Engineer: What surface does the binder cover?

Analyst: A largely hydrophobic patch on an NAD-binding protein from Deinococcus, where a helix lies beside several strands, with charged residues around the rim. The structures and binding effects here are plausible, but computed rather than measured.

Engineer: The target sequence is MIVGYGRVGRLVGQALQARRLPFVVVEQDDALVEELRAQGLSVIYGDAARTQVLRQAGLAQAGVVVVATPDALQAQLITEHVRRVSAQVHVIARTHDEHTQQSLQELGADEVLFGEQEFGQAIGVQAVTALGRRPVLDPGGA

The starting binder, our first template, is SESDEAKADYKFIALTVLASARRLGRLEEAAEDLKKMVQASEKASQANKEEAIRFVEETKKRYQQ

Folding the sequences together gives this model.
Amino acid sequence: MIVGYGRVGRLVGQALQARRLPFVVVEQDDALVEELRAQGLSVIYGDAARTQVLRQAGLAQAGVVVVATPDALQAQLITEHVRRVSAQVHVIARTHDEHTQQSLQELGADEVLFGEQEFGQAIGVQAVTALGRRPVLDPGGA
Amino acid sequence: SESDEAKADYKFIALTVLASARRLGRLEEAAEDLKKMVQASEKASQANKEEAIRFVEETKKRYQQ
């Protein structure tokens, strides 16, 4: 399950697609939801800070939840709700705020990556696009 | 040198791929694929490639426990 499909969510989604690893996206942007569904992705429309949305996305069967939302407060609320519903799901969160990193760990995230937003190119982004040779569902390459 | 954001992006991809692959019994395959991807990078320094490969191996070992 990927919560948020902006820049960071797309990076992980493309990497999973290239490796034929299944996932569901949870997203609140109506236009983005329609776009992603048109690409053949499984997408749940809603706020992942709400338990009903997490259940609709199949949290009970999910082994991994990726919190890729840019908003620090939303990331904390989502992590808290996910952990409240499932003690065993593996929670991976990305944050651009150092104080949010500690809070996410305390709320029960298993992995928390902190990095300030900068304008440079990512090794992981380039490597995914360069080695992600046409997946079954081509995400548009570059 | 590469930015902290770029390194965090790579680590985030690697954690997600390895955790997802582990659930399907594909952890070793995914780890080897990620390492090949890093080694093929044209813009990463040798030091950053070595760090990234070490991160993948260490994460794989943690996820096998």
């Amino acid at each position: 399950m990927i919560v948020g499909y902006g820049r960071v969510g797309r990076l992980v989604g493309q990497a999973l697609q290239a490796r034929r690893l299944p996932f569901v996206v949870v997203e609140q942007d109506d236009a983005l939801v329609e776009e992603l569904r048109a690409q053949g992705l499984s997408v749940i429309y809603g706020d992942a800070a709400r338990t009903q949305v997490l259940r609709q996305a199949g949290l009970a069967q999910a082994g991994v939840v990726v919190v890729a939302t840019p908003d620090a407060l939303q990331a904390q609320l989502i992590t808290e709700h996910v952990r409240r519903v499932s003690a065993q799901v593996h929670v991976i969160a990305r944050t651009h705020d150092e104080h949010t990193q500690q809070s996410l760990q305390e709320l029960g995230a298993d992995e928390v990556l902190f990095g300030e937003q900068e304008f440079g190119q990512a090794i992981g982004v380039q490597a995914v696009t360069a080695l992600g040779r046409r997946p079954v569902l081509d995400p548009g390459g570059a | 040198s590469e930015s902290d954001e770029a390194k965090a992006d790579y680590k985030f991809i690697a954690l997600t791929v390895l955790a997802s692959a582990r659930r399907l019994g594909r952890l070793e395959e995914a780890a080897e694929d990620l390492k090949k991807m890093v080694q093929a990078s044209e813009k990463a320094s040798q030091a950053n490639k070595e760090e990234a490969i070490r991160f993948v191996e260490e994460t794989k070992k943690r996820y096998q426990q």

How do they meet?

Analyst: Mainly through the binder's first helix. Its Phe12 sits among target Val8, Val12, Val66 and Ile92, while its Asp9 pairs with target Arg7 and Arg94.

Engineer: On the binder, is isoleucine in place of Ala6, with valine in place of Ile13, harmful or helpful?

Analyst: Harmful, by prediction. Ile6 finds no steady partner, and the shorter Val13 keeps target Leu11 and Val12 but no longer reaches Val128. Binder Glu5 also loses its salt bridge to target Arg7.

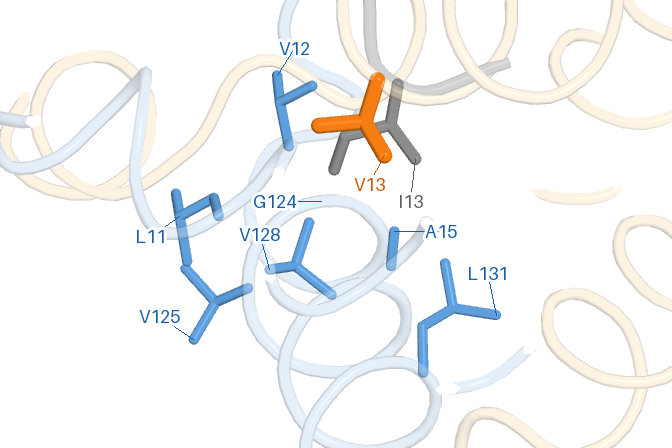
Valine in place of Ile13 near target Leu11, Val12 and Val128, with the old side chain gray, the new one orange and target residues blue. Only one of the repeated predictions is pictured each time, with dashes for its possible hydrogen bonds; a bond that most other predictions lack is treated as absent in the text.

Engineer: I'm tempted to drop the variant with arginine in place of Lys11, serine in place of Ala21 and tryptophan in place of Lys36. Would I miss a better binder?

Analyst: No, predicted binding declines sharply. Arg11 adds target Phe119, and Trp36 reaches target Ala130 and Arg134. But the binder shifts, Ser21 only grazes target Leu21, and Glu5 lets go of target Arg7. New contacts need not mean a better fit.

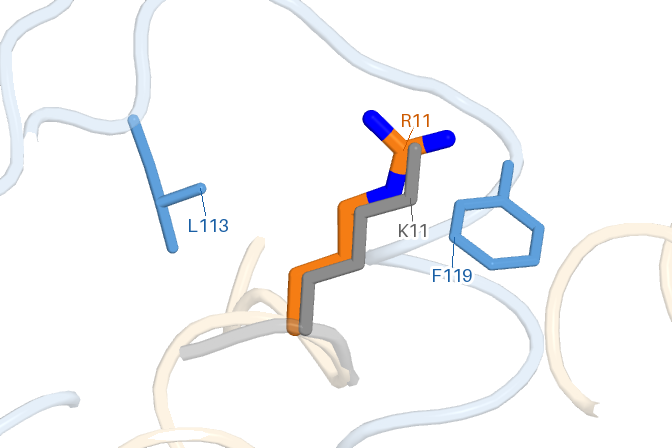
Arginine in place of Lys11, with target Leu113 and Phe119.

Engineer: Would you keep serine in place of Ala8, leucine in place of Ile13 and glutamate in place of Lys36?

Analyst: Drop them; modelled binding suffers. Ser8 hydrogen-bonds to target Arg94, and Glu36 stays clear of the interface. Leu13 trades target Val12 and Val128 for Ala15, while binder Val17 loses that alanine, so poorer hydrophobic packing may be responsible.

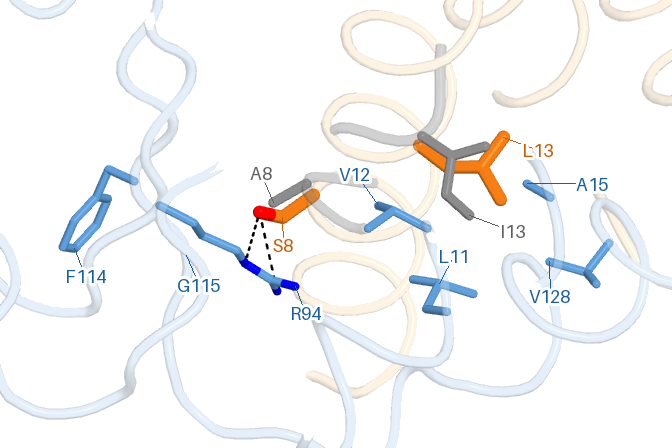
Leucine in place of Ile13 and serine in place of Ala8, with target Leu11, Val12, Ala15 and Arg94.

Engineer: Quick check on tryptophan in place of Arg26 and glutamine in place of Met37: gain, loss or wash?

Analyst: A predicted loss. From the second helix, Arg26 hydrogen-bonds to the backbone of target Arg19 and Arg20; tryptophan just rests on target Leu21. Gln37 exchanges packing on target Leu131 for a hydrogen bond to Arg19, and the binder moves. Either trade could be costly.

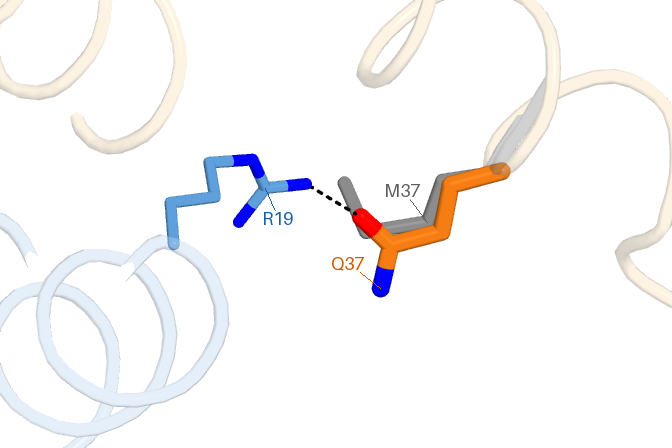
Glutamine in place of Met37 near target Arg19, with the old binder laid onto the new pose.

Engineer: Were the binder to carry aspartate in place of Glu5, phenylalanine in place of Leu15 and threonine in place of Leu24, how would it fare?

Analyst: Much worse than the template, as modelled. Asp5 keeps the charge but, being shorter, seems unable to reach target Arg7. Phe15 meets the same target Ile92, Glu111 and Leu113 as leucine, and Thr24 remains marginal. The contacts don't explain so large a drop.

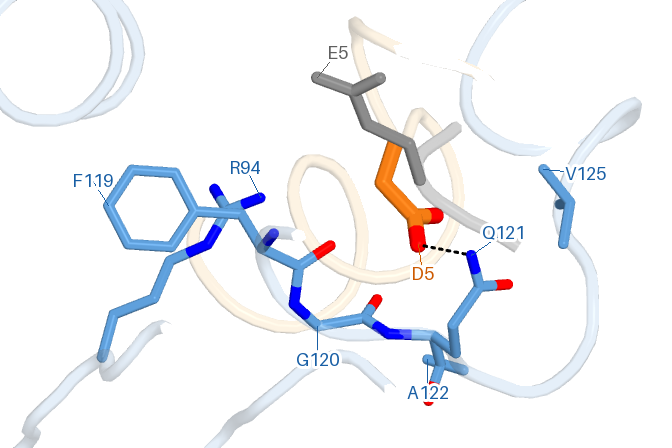
Aspartate in place of Glu5 near target Arg94 and Gln121, with the old binder laid onto the new pose.

Engineer: Is binding diminished with histidine in place of Tyr10, aspartate in place of Ala19 and methionine in place of Ala44?

Analyst: Yes, it is predicted to weaken. His10 and Met44 have no steady partners. Asp19 puts a charge against hydrophobic target Val64 and hydrogen-bonds to His90, while binder Tyr63 loses its bonds to target His90 and Glu111. The new bond may displace better ones.

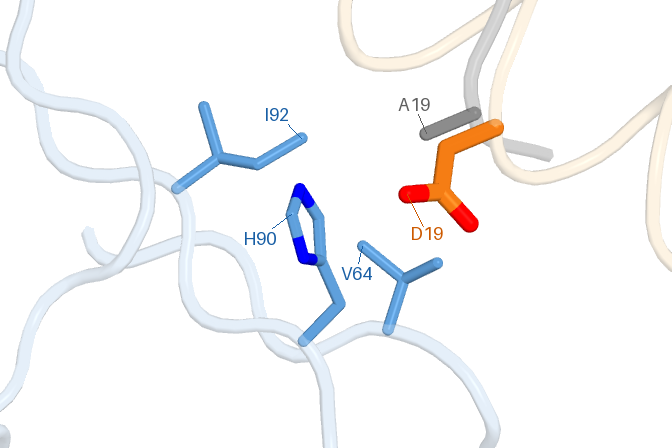
Aspartate in place of Ala19, with target Val64, His90 and Ile92.

Engineer: Does it harm or help to put valine in place of Ala8, asparagine in place of Arg62 and threonine in place of Tyr63?

Analyst: It does considerable harm to predicted binding. Val8 broadens its packing from target Arg94 to Leu113, Phe114 and Gly115. But the third helix loses Arg62's salt bridge to target Glu111 and Tyr63's bonds to His90 and Glu111, and the pose changes. The shorter replacements probably cannot span that gap.

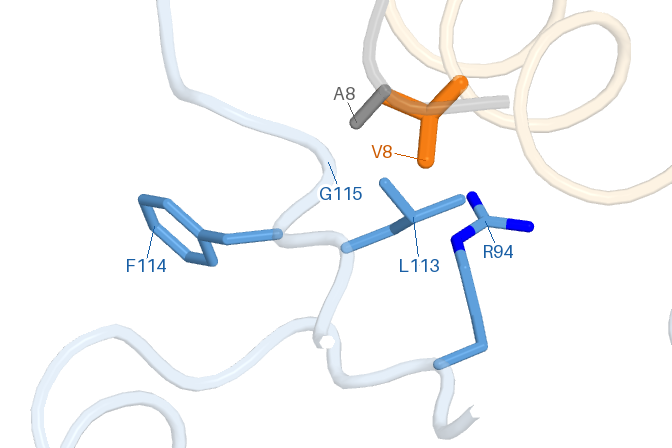
Valine in place of Ala8, with target Arg94, Leu113, Phe114 and Gly115.

Engineer: Would I miss a better binder by skipping tyrosine in place of Ile13, methionine in place of Ser20 and tyrosine in place of Leu24?

Analyst: No, it is expected to bind about the same. Tyr13 keeps target Leu11 and Val128, loses Val12, and adds Ala15 and a hydrogen bond to Arg19. Met20 moves from target Leu21 to Leu16 and Val64, while Tyr24 covers target Leu21 and Pro22. The template stays.

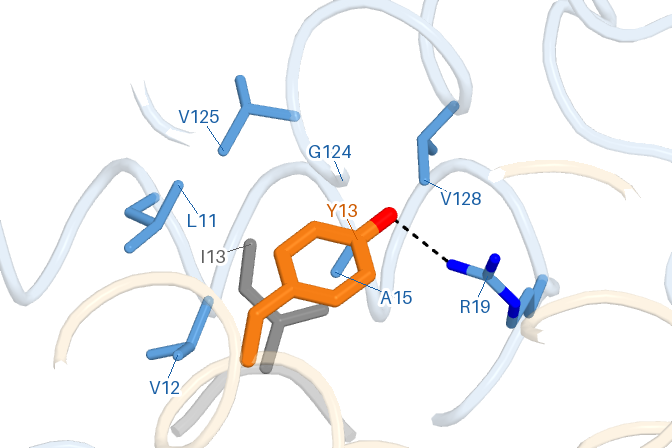
Tyrosine in place of Ile13, with target Leu11, Ala15, Arg19 and Val128.

Engineer: Keep or drop phenylalanine in place of Glu5 with alanine in place of Thr16?

Analyst: Either way; computed binding hardly shifts, so we don't adopt them. Phe5 forfeits the salt bridge to target Arg7, and Ala16 only brushes the target Val12, Leu16 and Val66 that threonine packs against. That suggests the bridge is dispensable, and may not explain the earlier declines.

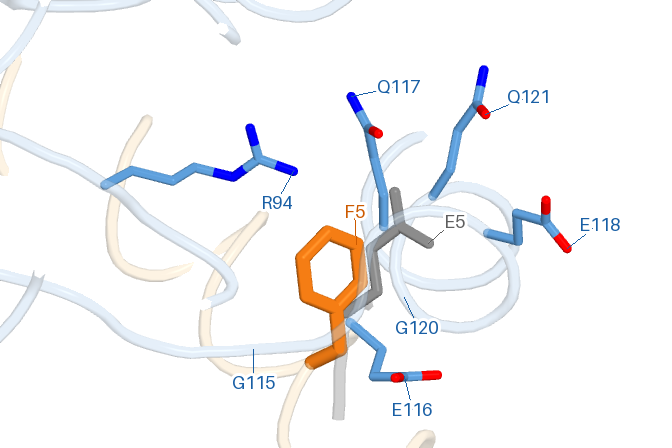
Phenylalanine in place of Glu5, with target Arg94, Gln117 and Glu118.

Engineer: Glutamine in place of Ser20, aspartate in place of Ser41 and leucine in place of Ala44: gain, loss or wash?

Analyst: A predicted gain, and this becomes the template. Where serine touches target Leu21, the longer Gln20 packs on target Leu16 and hydrogen-bonds to the backbone of Pro22. The binder resettles, bringing Leu24 against that proline. Asp41 and Leu44, in a loop, make no steady contact, so glutamine is the likeliest contributor, though it isn't tested alone.

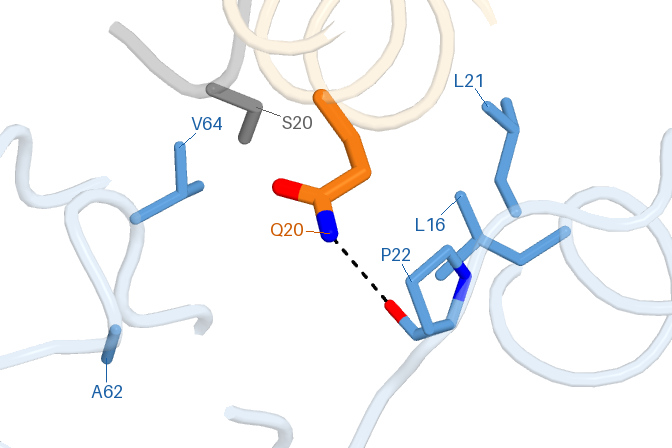
Glutamine in place of Ser20, with target Leu16, Leu21 and Pro22.

Engineer: How would tyrosine in place of both Asp4 and Lys11 fare against that template?

Analyst: About on par, the predictions say, so neither carries forward. Tyr4 gains packing on target Ala122 and Ile123, and Tyr11 keeps target Leu113 and adds Val125. The binder shifts and its Arg23 loses a bond to target Gln61's backbone, perhaps offsetting the gains.

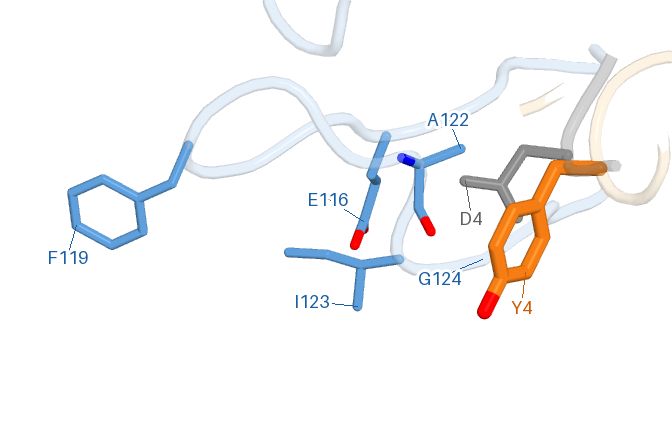
Tyrosine in place of Asp4, with target Glu116, Ala122 and Ile123.

Engineer: Is binding diminished with lysine in place of Glu5, leucine in place of Val17 and proline in place of Ala21?

Analyst: Yes, severely in the prediction, and the binder can't be placed with confidence, so explanations are tentative. Lysine could repel target Arg7, leucine could crowd target Ala15 and Arg19, and proline could disrupt the binder's main helix.

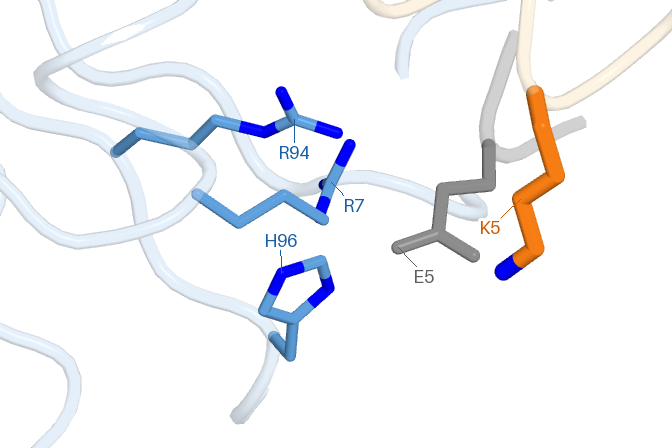
Lysine in place of Glu5 near target Arg7, Arg94 and His96, with the variant laid onto the earlier design's pose.

Engineer: Is phenylalanine in place of Ala19, with tryptophan in place of Leu34, harmful or helpful?

Analyst: Very harmful, as computed. Phe19 extends past target Val64 to His90, and Trp34 leans on target Arg19. The binder moves, and Tyr63 again loses target His90. The ring may be crowding a space that suits alanine.

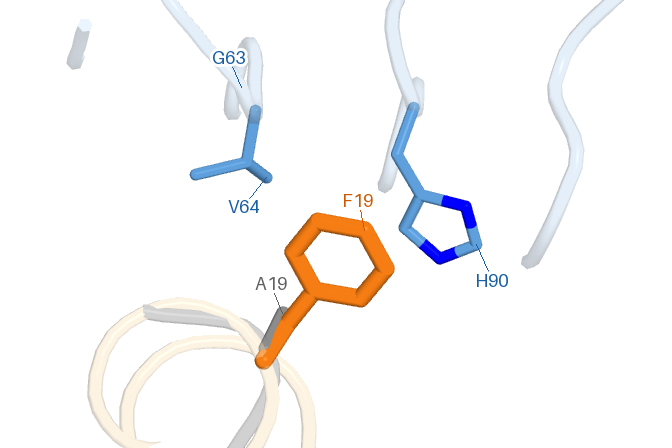
Phenylalanine in place of Ala19 near target Gly63, Val64 and His90, with the old binder laid onto the new pose.

Engineer: Suppose I discard histidine in place of Ala8 with tyrosine in place of Leu24. Would I miss a better binder?

Analyst: Yes, it is predicted to bind better and becomes the template. Ala8 only skims the target, whereas His8 packs on target Gly115 and Glu118 and hydrogen-bonds to that glutamate. Tyr24 covers target Leu21 as well as Pro22, and the pose adjusts. Tyr24 also appears in an earlier neutral variant, which hints at histidine, but the other mutations differ there.

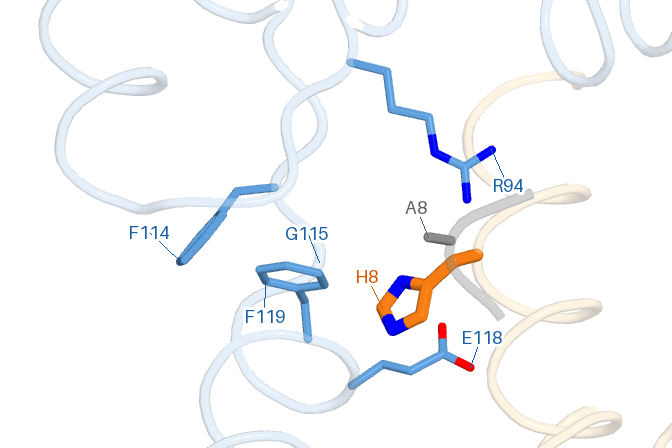
Histidine in place of Ala8, with target Arg94, Gly115 and Glu118.

Engineer: Would you keep tryptophan in place of Ser1 and glutamine in place of Arg23?

Analyst: Drop them; expected binding falls. Trp1 has no steady partner. Gln23 still touches target Gly63 but loses arginine's hydrogen bonds to the backbone of Gln61 and Ala62. A long, positive side chain probably suits those carbonyls better.

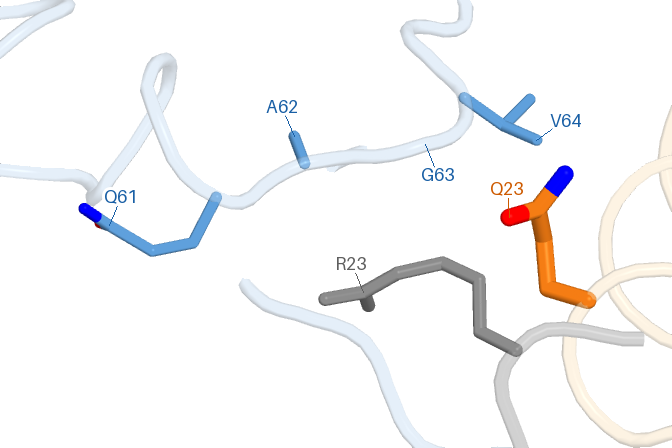
Glutamine in place of Arg23, with target Gln61, Ala62 and Gly63.

Engineer: Gain, loss or wash for tyrosine in place of Ala21, lysine in place of Arg26 and methionine in place of Leu34?

Analyst: A modelled loss. Tyr21 reaches target Arg19, Leu21 and Leu137, and Met34 packs on that arginine. The pose changes, and Lys26 bonds to target Asp138's backbone instead of Arg19's. As with tryptophan here, losing Arg26's backbone bond may matter.

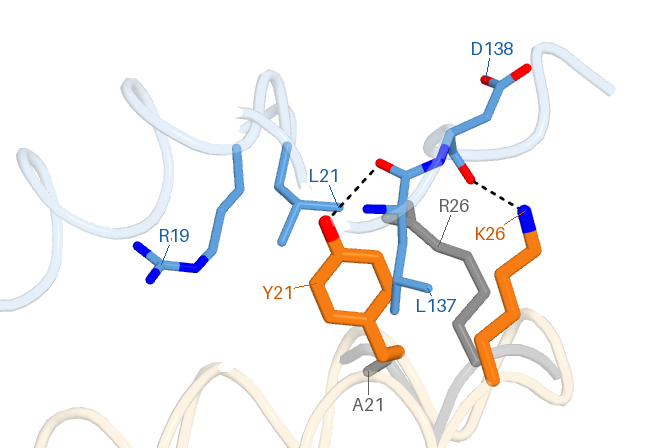
Lysine in place of Arg26 and tyrosine in place of Ala21 near target Arg19, Leu21, Leu137 and Asp138, with the old binder laid onto the new pose.

Engineer: How would the binder fare with tyrosine in place of both Phe12 and Ala19?

Analyst: Far worse than the template, by prediction. Tyr12 loses target Val12, Val66, Ile92 and Ala93, plausibly because its hydroxyl is unwelcome in that greasy pocket. Tyr19 leaves target Val64 for Gly63 and His90. The binder shifts, and its Asp9 loses the salt bridge to target Arg94.

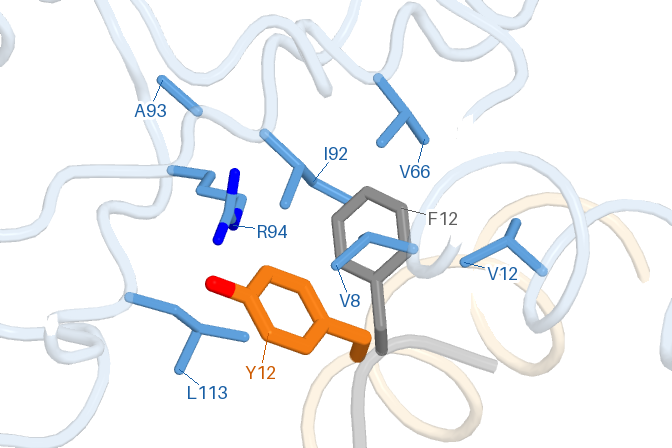
Tyrosine in place of Phe12, with target Val8, Val12, Val66, Ile92 and Arg94.

Engineer: Which design comes out best?

Analyst: The one carrying His8, Gln20, Tyr24, Asp41 and Leu44, with a confidently modelled interface and far better predicted binding than the start. Its sequence is SESDEAKHDYKFIALTVLAQARRYGRLEEAAEDLKKMVQADEKLSQANKEEAIRFVEETKKRYQQ

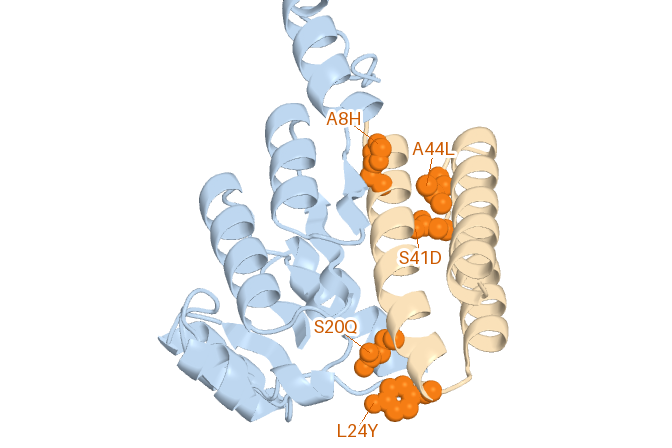
The final complex, with the target pale blue, the binder pale orange and side chains that differ from the start as orange spheres.

Engineer: So what does this target want from a binder?

Analyst: The predictions favor a helix with Phe12 in the hydrophobic pocket, flanked by nonpolar Ile13 and Leu15, and a small Ala19 against target Val64. Around that core they favor polar side chains that reach specific partners: Asp9 to target Arg7 and Arg94, His8 to target Glu118, and Gln20, Arg23 and Arg26 to target backbone. Binder Tyr24 covers target Leu21 and Pro22, while binder Arg62 and Tyr63 hold target Glu111 and His90.

Because mutations come in groups, each preference is an inference. Still, the predictions argue against a hydroxyl on the ring at binder position 12, bulk or charge at 19, proline within the first helix, and replacing the arginines or tyrosine that bond to the rim.